Interviewer: An arginine on a strand of a bacterial GNAT family N-acetyltransferase faces a nanobody's aspartate.

The target: MADLTVTRNADAQRYEGRLDGAGGDGPPDLATIAYRLRDDVDPPVIALVHTEVPESLRGEGVGGRLVRQALDDIRSRGERLLPECGFVESWVSEHPDYQDLLQG

The starting nanobody: QVQLQESGGGLVQAGGSLRLSCAVSGSTSNIFFEDWYRQAPGKQRELVASLARDGFTYYADSVKGRFTITRDNAKNTVYLQMNSLKPEDTAVYYCHAERFDDGARGSWYEYWGQGTQVTVSS

Predicted structure:
């Protein structure tokens, strides 16, 4: 229903997701996937290591939507995925069309 | 919180072999990468080999086919097997680890060993 805006925040080394209108007037709650990029290897490798969805964002599929958009971005950058987070690992196991990212 | 102790360096003739060890201790959960770097005099430190927790490995082109990074999980020790050594492999070799702390903001930490000298004579 609400749009999820996803950004890759290199300074914080995480993907950030926010729903339009979520969180009212206060600071927006963020769903996040922490990562470590190894761009000193070829192809570059990105490990996704911790997913956090605040309670205020639960019930809208935000976690899965965040993972999908992060993996689309990773593919567009030509990076290999290391799913080192249980949430991401489980999501990828259920979505065969994203498993090519594991091969680099 | 994480300590890295290298050993196994020394003097070896060209064509020889050495195995470097890096004992990893402390808060070792959430270590996602363990690496070997090297630094020759007057040069920048360079990545030699990398091992991700899921078993992914990377090798610099200059060492591919000659060096192998492995991990003994029971001993919490990372190894670098170096075969067919050349004088240009002469350097101080450093063990390196990257750890994620999932505290308040989530942070990445890097840890370095003190280094071990490898000298390859022709």
């Amino acid at each position: 229903m609400a749009d999820l805006t996803v950004t890759r925040n290199a300074d914080a080394q995480r993907y950030e997701g926010r729903l339009d209108g979520a969180g009212g007037d206060g600071p927006p709650d963020l769903a996040t996937i922490a990562y470590r990029l190894r761009d000193d290897v070829d192809p570059p490798v990105i490990a996704l290591v911790h997913t956090e969805v605040p309670e205020s964002l639960r019930g809208e599929g935000v976690g899965g939507r965040l993972v999908r958009q992060a993996l689309d971005d990773i593919r567009s950058r030509g990076e290999r995925l290391l799913p080192e987070c249980g949430f991401v690992e489980s999501w990828v196991s259920e979505h065969p069309d994203y498993q090519d990212l594991l091969q680099g | 919180q994480v300590q890295l102790q290298e050993s196994g360096g020394g003097l070896v003739q060209a064509g020889g072999s050495l195995r470097l060890s890096c004992a990893v201790s402390g808060s070792t959960s959430n270590i996602f990468f363990e690496d070997w770097y090297r630094q020759a005099p007057g040069k920048q430190r360079e990545l030699v080999a990398s091992l991700a927790r899921d078993g992914f490995t990377y090798y610099a082109d200059s060492v591919k086919g000659r060096f192998t990074i492995t991990r003994d999980n029971a001993k919490n020790t990372v190894y670098l097997q170096m075969n067919s050594l050349k004088p240009e492999d002469t350097a101080v070799y450093y063990c390196h680890a990257e750890r994620f702390d999932d505290g308040a903001r989530g942070s990445w930490y890097e840890y370095w060993g003190q280094g071990t000298q490898v000298t390859v004579s022709s």

How do they meet?

Designer: All structures and binding effects here are computed, not measured. Numbering runs sequentially along each chain, without an antibody scheme. That arginine is target Arg38, paired with binder Asp35, while target Arg36 pairs with binder Glu98. The binder's aromatic rings lie across the strands, and its CDR2 meets target Glu84 in a loop. This design is our first reference.

Interviewer: What do F33V and F100W do together?

Designer: Predicted binding is greatly reduced. In CDR1, binder Phe33 rests on target Arg36, Arg38, Ala47 and Leu82; in CDR3, Phe100 covers target Ala34, Val49 and His50. Valine may leave a gap and tryptophan may crowd, but the mutant has no reliable pose to check.

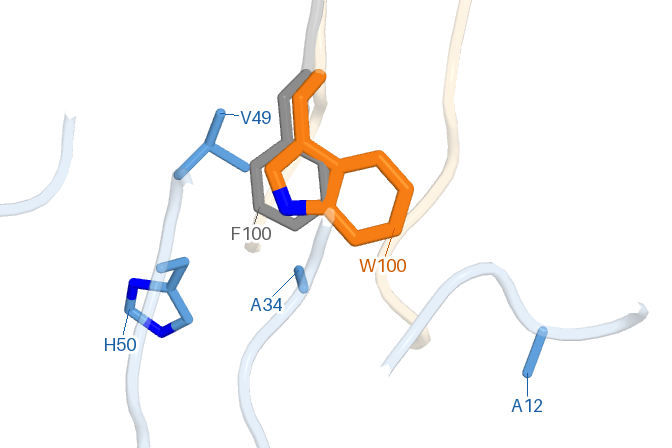
F100W overlaid on the reference pose near target Ala34, Val49 and His50, with the old side chain gray, the new orange and target residues blue. The close-ups each come from a single predicted structure, whose polar contacts are dashed; the description keeps to bonds found in a majority of the models.

Interviewer: And F32R, F56A and F100L?

Designer: This mutant is predicted to bind far more weakly, and its placement is uncertain. Binder Phe32 normally touches target Val49 and Glu84, and Phe56 lies against target Val45, Arg80 and Leu82. Losing those rings along with Phe100 probably strips away much nonpolar packing.

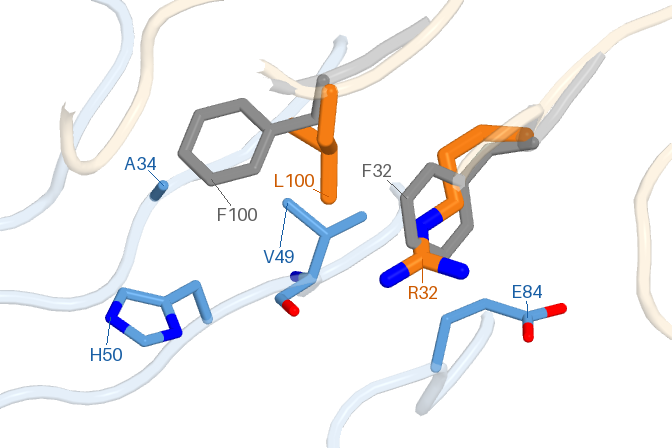
F100L and F32R overlaid on the reference pose near target Ala34, Val49, His50 and Glu84.

Interviewer: What about E98Y alone?

Designer: It is far inferior by the score. Binder Glu98, in CDR3, forms a salt bridge with target Arg36, which neutral tyrosine cannot do. No dependable pose emerges, so lost charge and added bulk are both plausible causes.

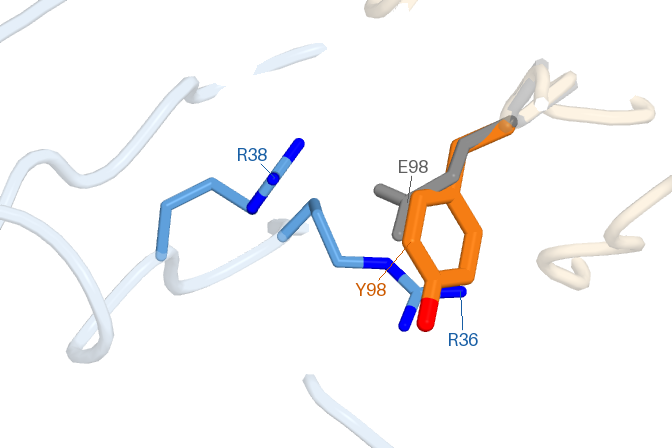
E98Y overlaid on the reference pose beside target Arg36 and Arg38.

Interviewer: How does F33Y fare?

Designer: Predicted binding falls sharply. Tyrosine adds only a hydroxyl to the ring nestled among the target's arginines, Ala47 and Leu82. The pose is unresolved, but I suspect that oxygen lacks room or a hydrogen-bond partner.

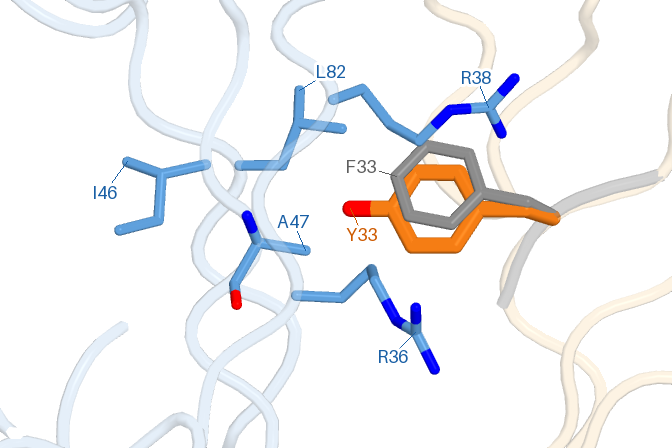
F33Y overlaid on the reference pose among target Arg36, Arg38, Ala47 and Leu82.

Interviewer: Take S50E, Y58A and F100W.

Designer: The mutant is inferior by the score. In the reference, binder Ser50 hydrogen-bonds to target Arg38, and Tyr58 leans on target Val41. Glutamate might seem to suit an arginine, but with the ring at 58 removed, the one at 100 enlarged and no trustworthy pose, its effect stays hidden.

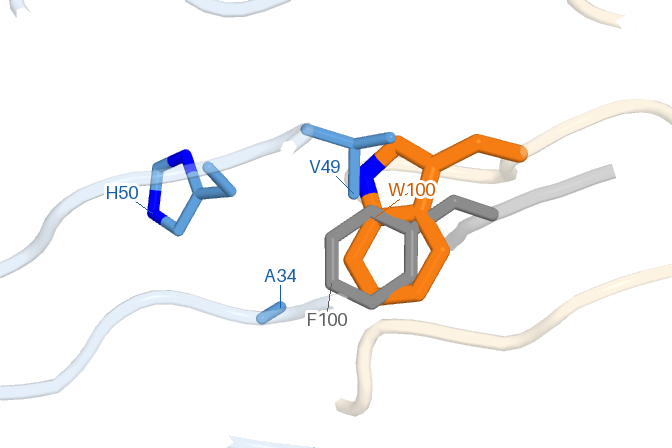
F100W beside target Ala34, Val49 and His50.

Interviewer: What happens with D102L?

Designer: Predicted binding is improved, making this the reference. Leucine in CDR3 packs against target His50, as aspartate does, perhaps benefiting because no charge has to shed water there. The gain comes despite binder Ser50 and Arg53 losing hydrogen bonds to target Arg38 and the Glu84 backbone, respectively.

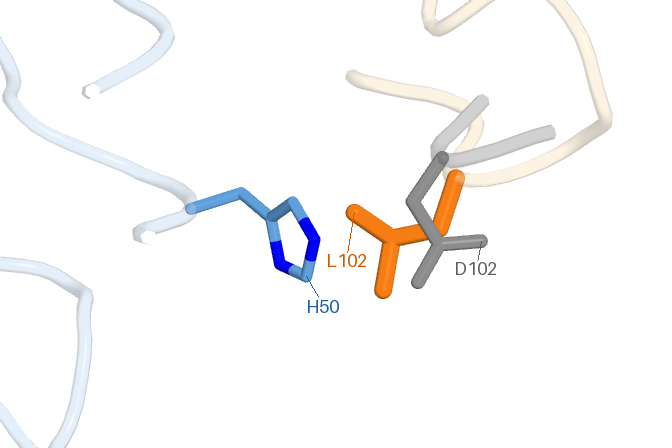
D102L beside target His50.

Interviewer: Suppose E98Y is paired with F100Q.

Designer: Much weaker binding is predicted, with no settled pose. In this reference, binder Glu98 bridges both target Arg36 and Arg38. The mutant gives up that charge and also offers a polar amide to target Ala34 and Val49, probably a poor match.

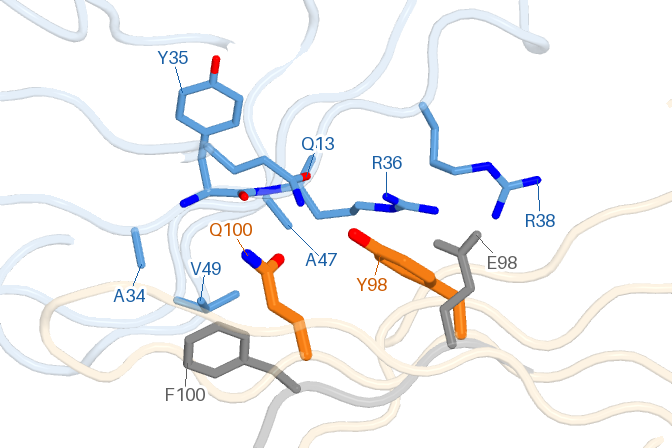
E98Y and F100Q overlaid on the reference pose near target Ala34, Arg36, Arg38 and Val49.

Interviewer: And R53K, E98Y and E110F?

Designer: By the score, this is far inferior, and its pose is unreliable. Binder Arg53 pairs with target Glu84, and lysine keeps the positive charge. Binder Glu110 only grazes target Arg36. I suspect E98Y most, since it is so costly alone.

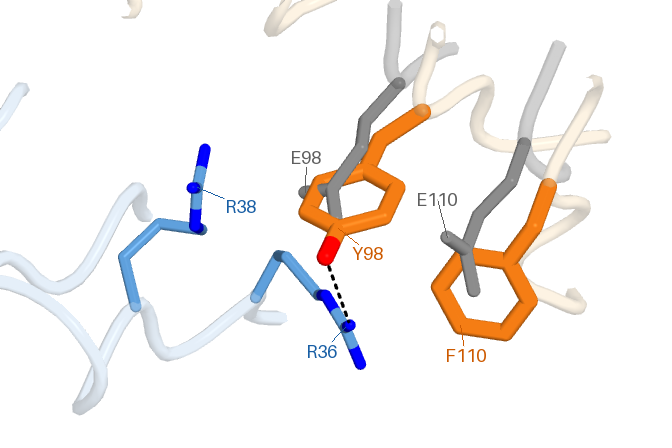
E98Y and E110F beside target Arg36 and Arg38.

Interviewer: What does D35E do?

Designer: It reduces predicted binding. The salt bridge to target Arg38 survives, and binder Arg53 regains its hydrogen bond to the Glu84 backbone. However, binder Glu98 loses Arg38, and framework Leu47 leaves target Asp40. The extra methylene seems to unsettle the neighbouring contacts.

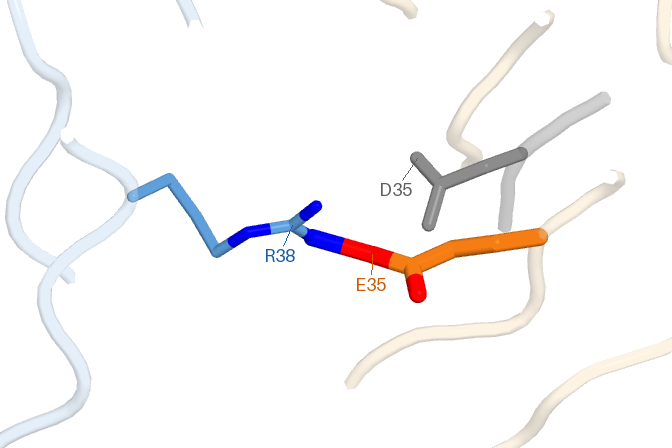
D35E beside target Arg38.

Interviewer: How about F32D?

Designer: Predicted binding drops steeply. Aspartate gives up the ring's contact with target Val49 and puts a negative charge near target Glu84, where repulsion is likely. Binder Glu98 also loses its bridge to Arg38.

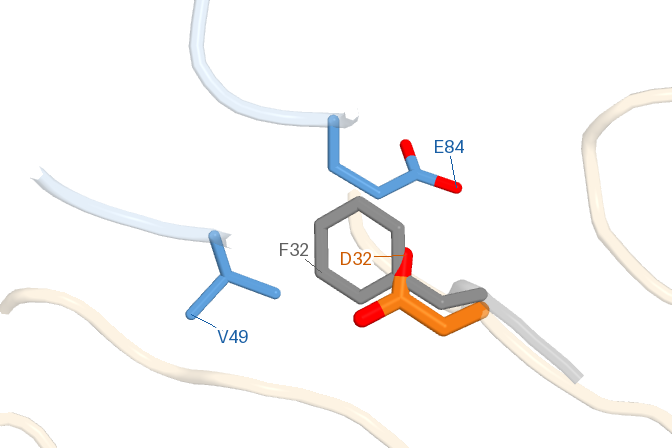
F32D near target Val49 and Glu84.

Interviewer: What comes of A52S, D54S and Y58I in CDR2?

Designer: The mutant is predicted to bind more tightly and becomes the reference. Binder Ala52 and Asp54 give way to serines that hydrogen-bond to target Glu84, trading contact with Leu82 for neutral donors suited to a carboxylate. Ile58 keeps target Val41 covered. Binder Arg53 loses its salt bridge, while Glu110 gains one with target Arg36 and Ser50 regains Arg38. No single substitution can take the credit.

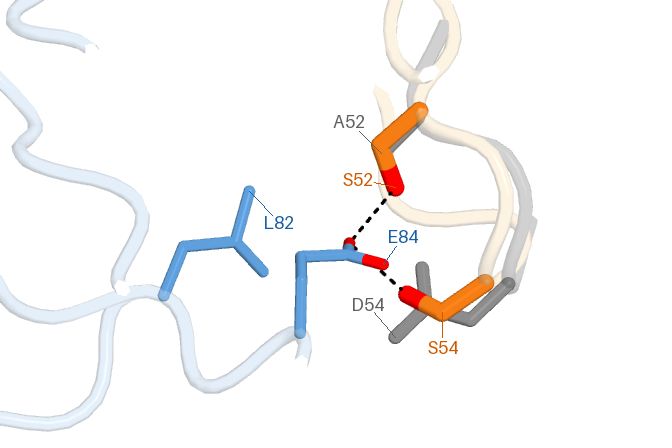
D54S and A52S near target Leu82 and Glu84, with the old binder overlaid on the new pose.

Interviewer: Consider F32M, S50N and S54G.

Designer: Predicted binding is heavily reduced. Binder Met32 keeps target Val49 but loses Glu84, Asn50 scarcely reaches target Arg38, and Gly54 retains only the backbone hydrogen bond to Glu84. Binder Phe33 also slips off Arg38 and Leu82, suggesting a wider loosening.

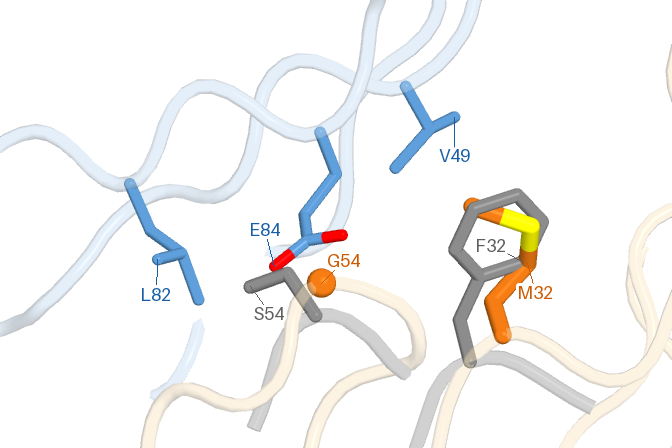
F32M and S54G near target Val49, Leu82 and Glu84.

Interviewer: And D35E with S54P and E110T?

Designer: That combination is far inferior by the score. Proline has neither a hydroxyl nor a backbone NH, and merely rests against target Glu84. Binder Thr110 loses the bridge to target Arg36. Glu35 still pairs with Arg38, but that substitution carries a cost even alone.

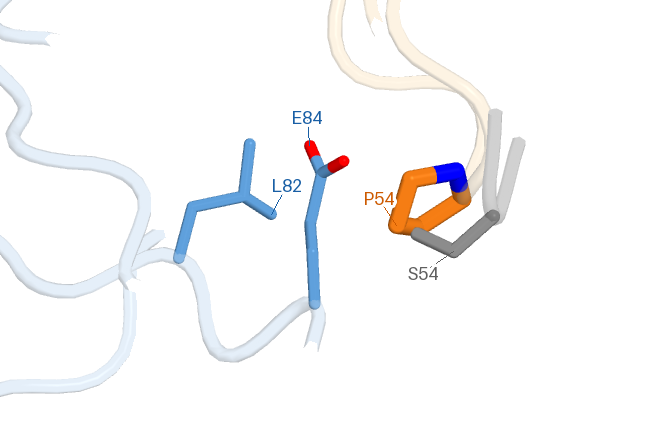
S54P near target Leu82 and Glu84.

Interviewer: What about S50L and R53K?

Designer: Tighter binding is predicted, so both enter the reference. Binder Leu50 replaces a hydrogen bond with packing against target Arg38, whose long side chain offers nonpolar surface. Position 53 only brushes target Glu84 either way. That points toward the leucine, though the pair is not separated.

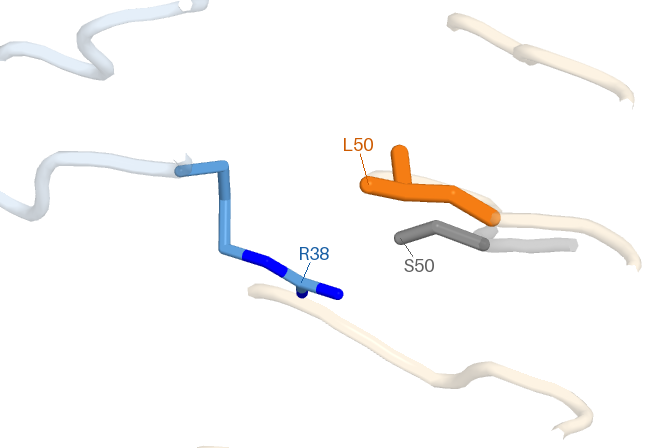
S50L beside target Arg38.

Interviewer: How do D35K and E110D fare?

Designer: The mutant is predicted to bind much more weakly. Binder Asp110 preserves the bridge to target Arg36, but Lys35 sets a positive charge against Arg38, the likelier cause. Framework Tyr37 also loses its hydrogen bonds to target Arg38 and Asp40.

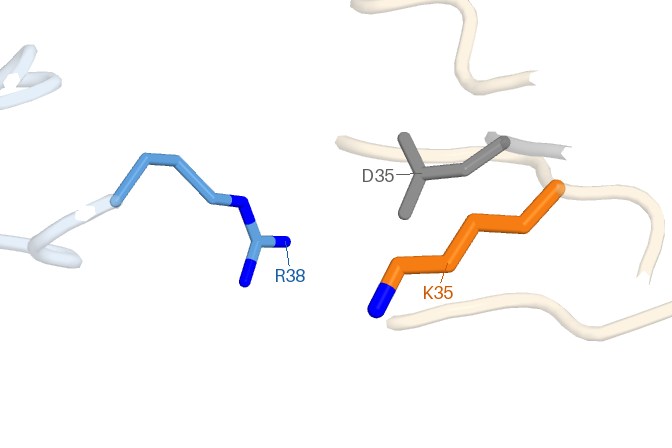
D35K beside target Arg38.

Interviewer: And L102T with E110A?

Designer: Predicted binding is essentially unchanged, and the reference stays. Binder Thr102 still touches target His50, while Ala110 gives up the bridge to Arg36. Unless the effects cancel, that bridge is dispensable and position 102 does not specifically need leucine.

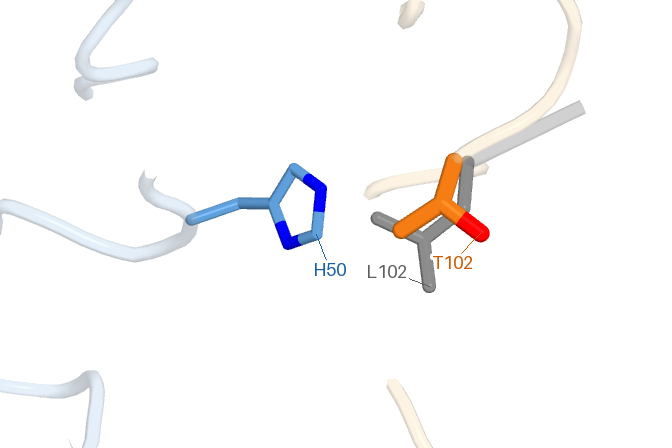
L102T beside target His50.

Interviewer: Which design stands best overall?

Designer: The one carrying S50L, A52S, R53K, D54S, Y58I and D102L. It is far superior to the start by the score, with a confidently modelled interface.

Its sequence: QVQLQESGGGLVQAGGSLRLSCAVSGSTSNIFFEDWYRQAPGKQRELVALLSKSGFTIYADSVKGRFTITRDNAKNTVYLQMNSLKPEDTAVYYCHAERFDLGARGSWYEYWGQGTQVTVSS

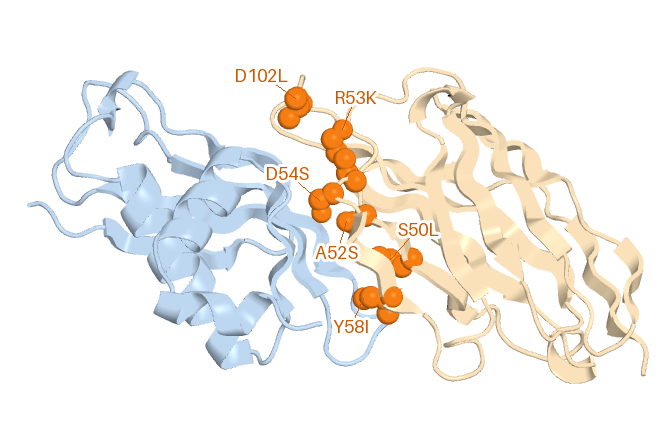
The final complex, with the target pale blue, the binder pale orange and side chains that differ from the start as orange spheres.

Interviewer: What does this target want from a binder?

Designer: The predictions favor acids facing target Arg36 and Arg38: a short aspartate at binder position 35 and glutamate at 98, with Phe33 and Leu50 packing alongside. Target Glu84 suits small neutral donors such as binder Ser52 and Ser54.

The nonpolar patches suit rings, with binder Phe32 and Phe100 on target Val49 and Phe56 on Val45 and Leu82, though the evidence for 56 and 100 comes only from combined substitutions. Binder Trp108 spans target Gln13, Tyr35, Arg36 and Val49, but is untested. Positions 58, 102 and 110 appear more flexible, with an uncharged residue preferred at 102.

The predictions argue against like charges beside target Arg38 or Glu84, tyrosine at binder position 33 or 98, and a longer acid at 35.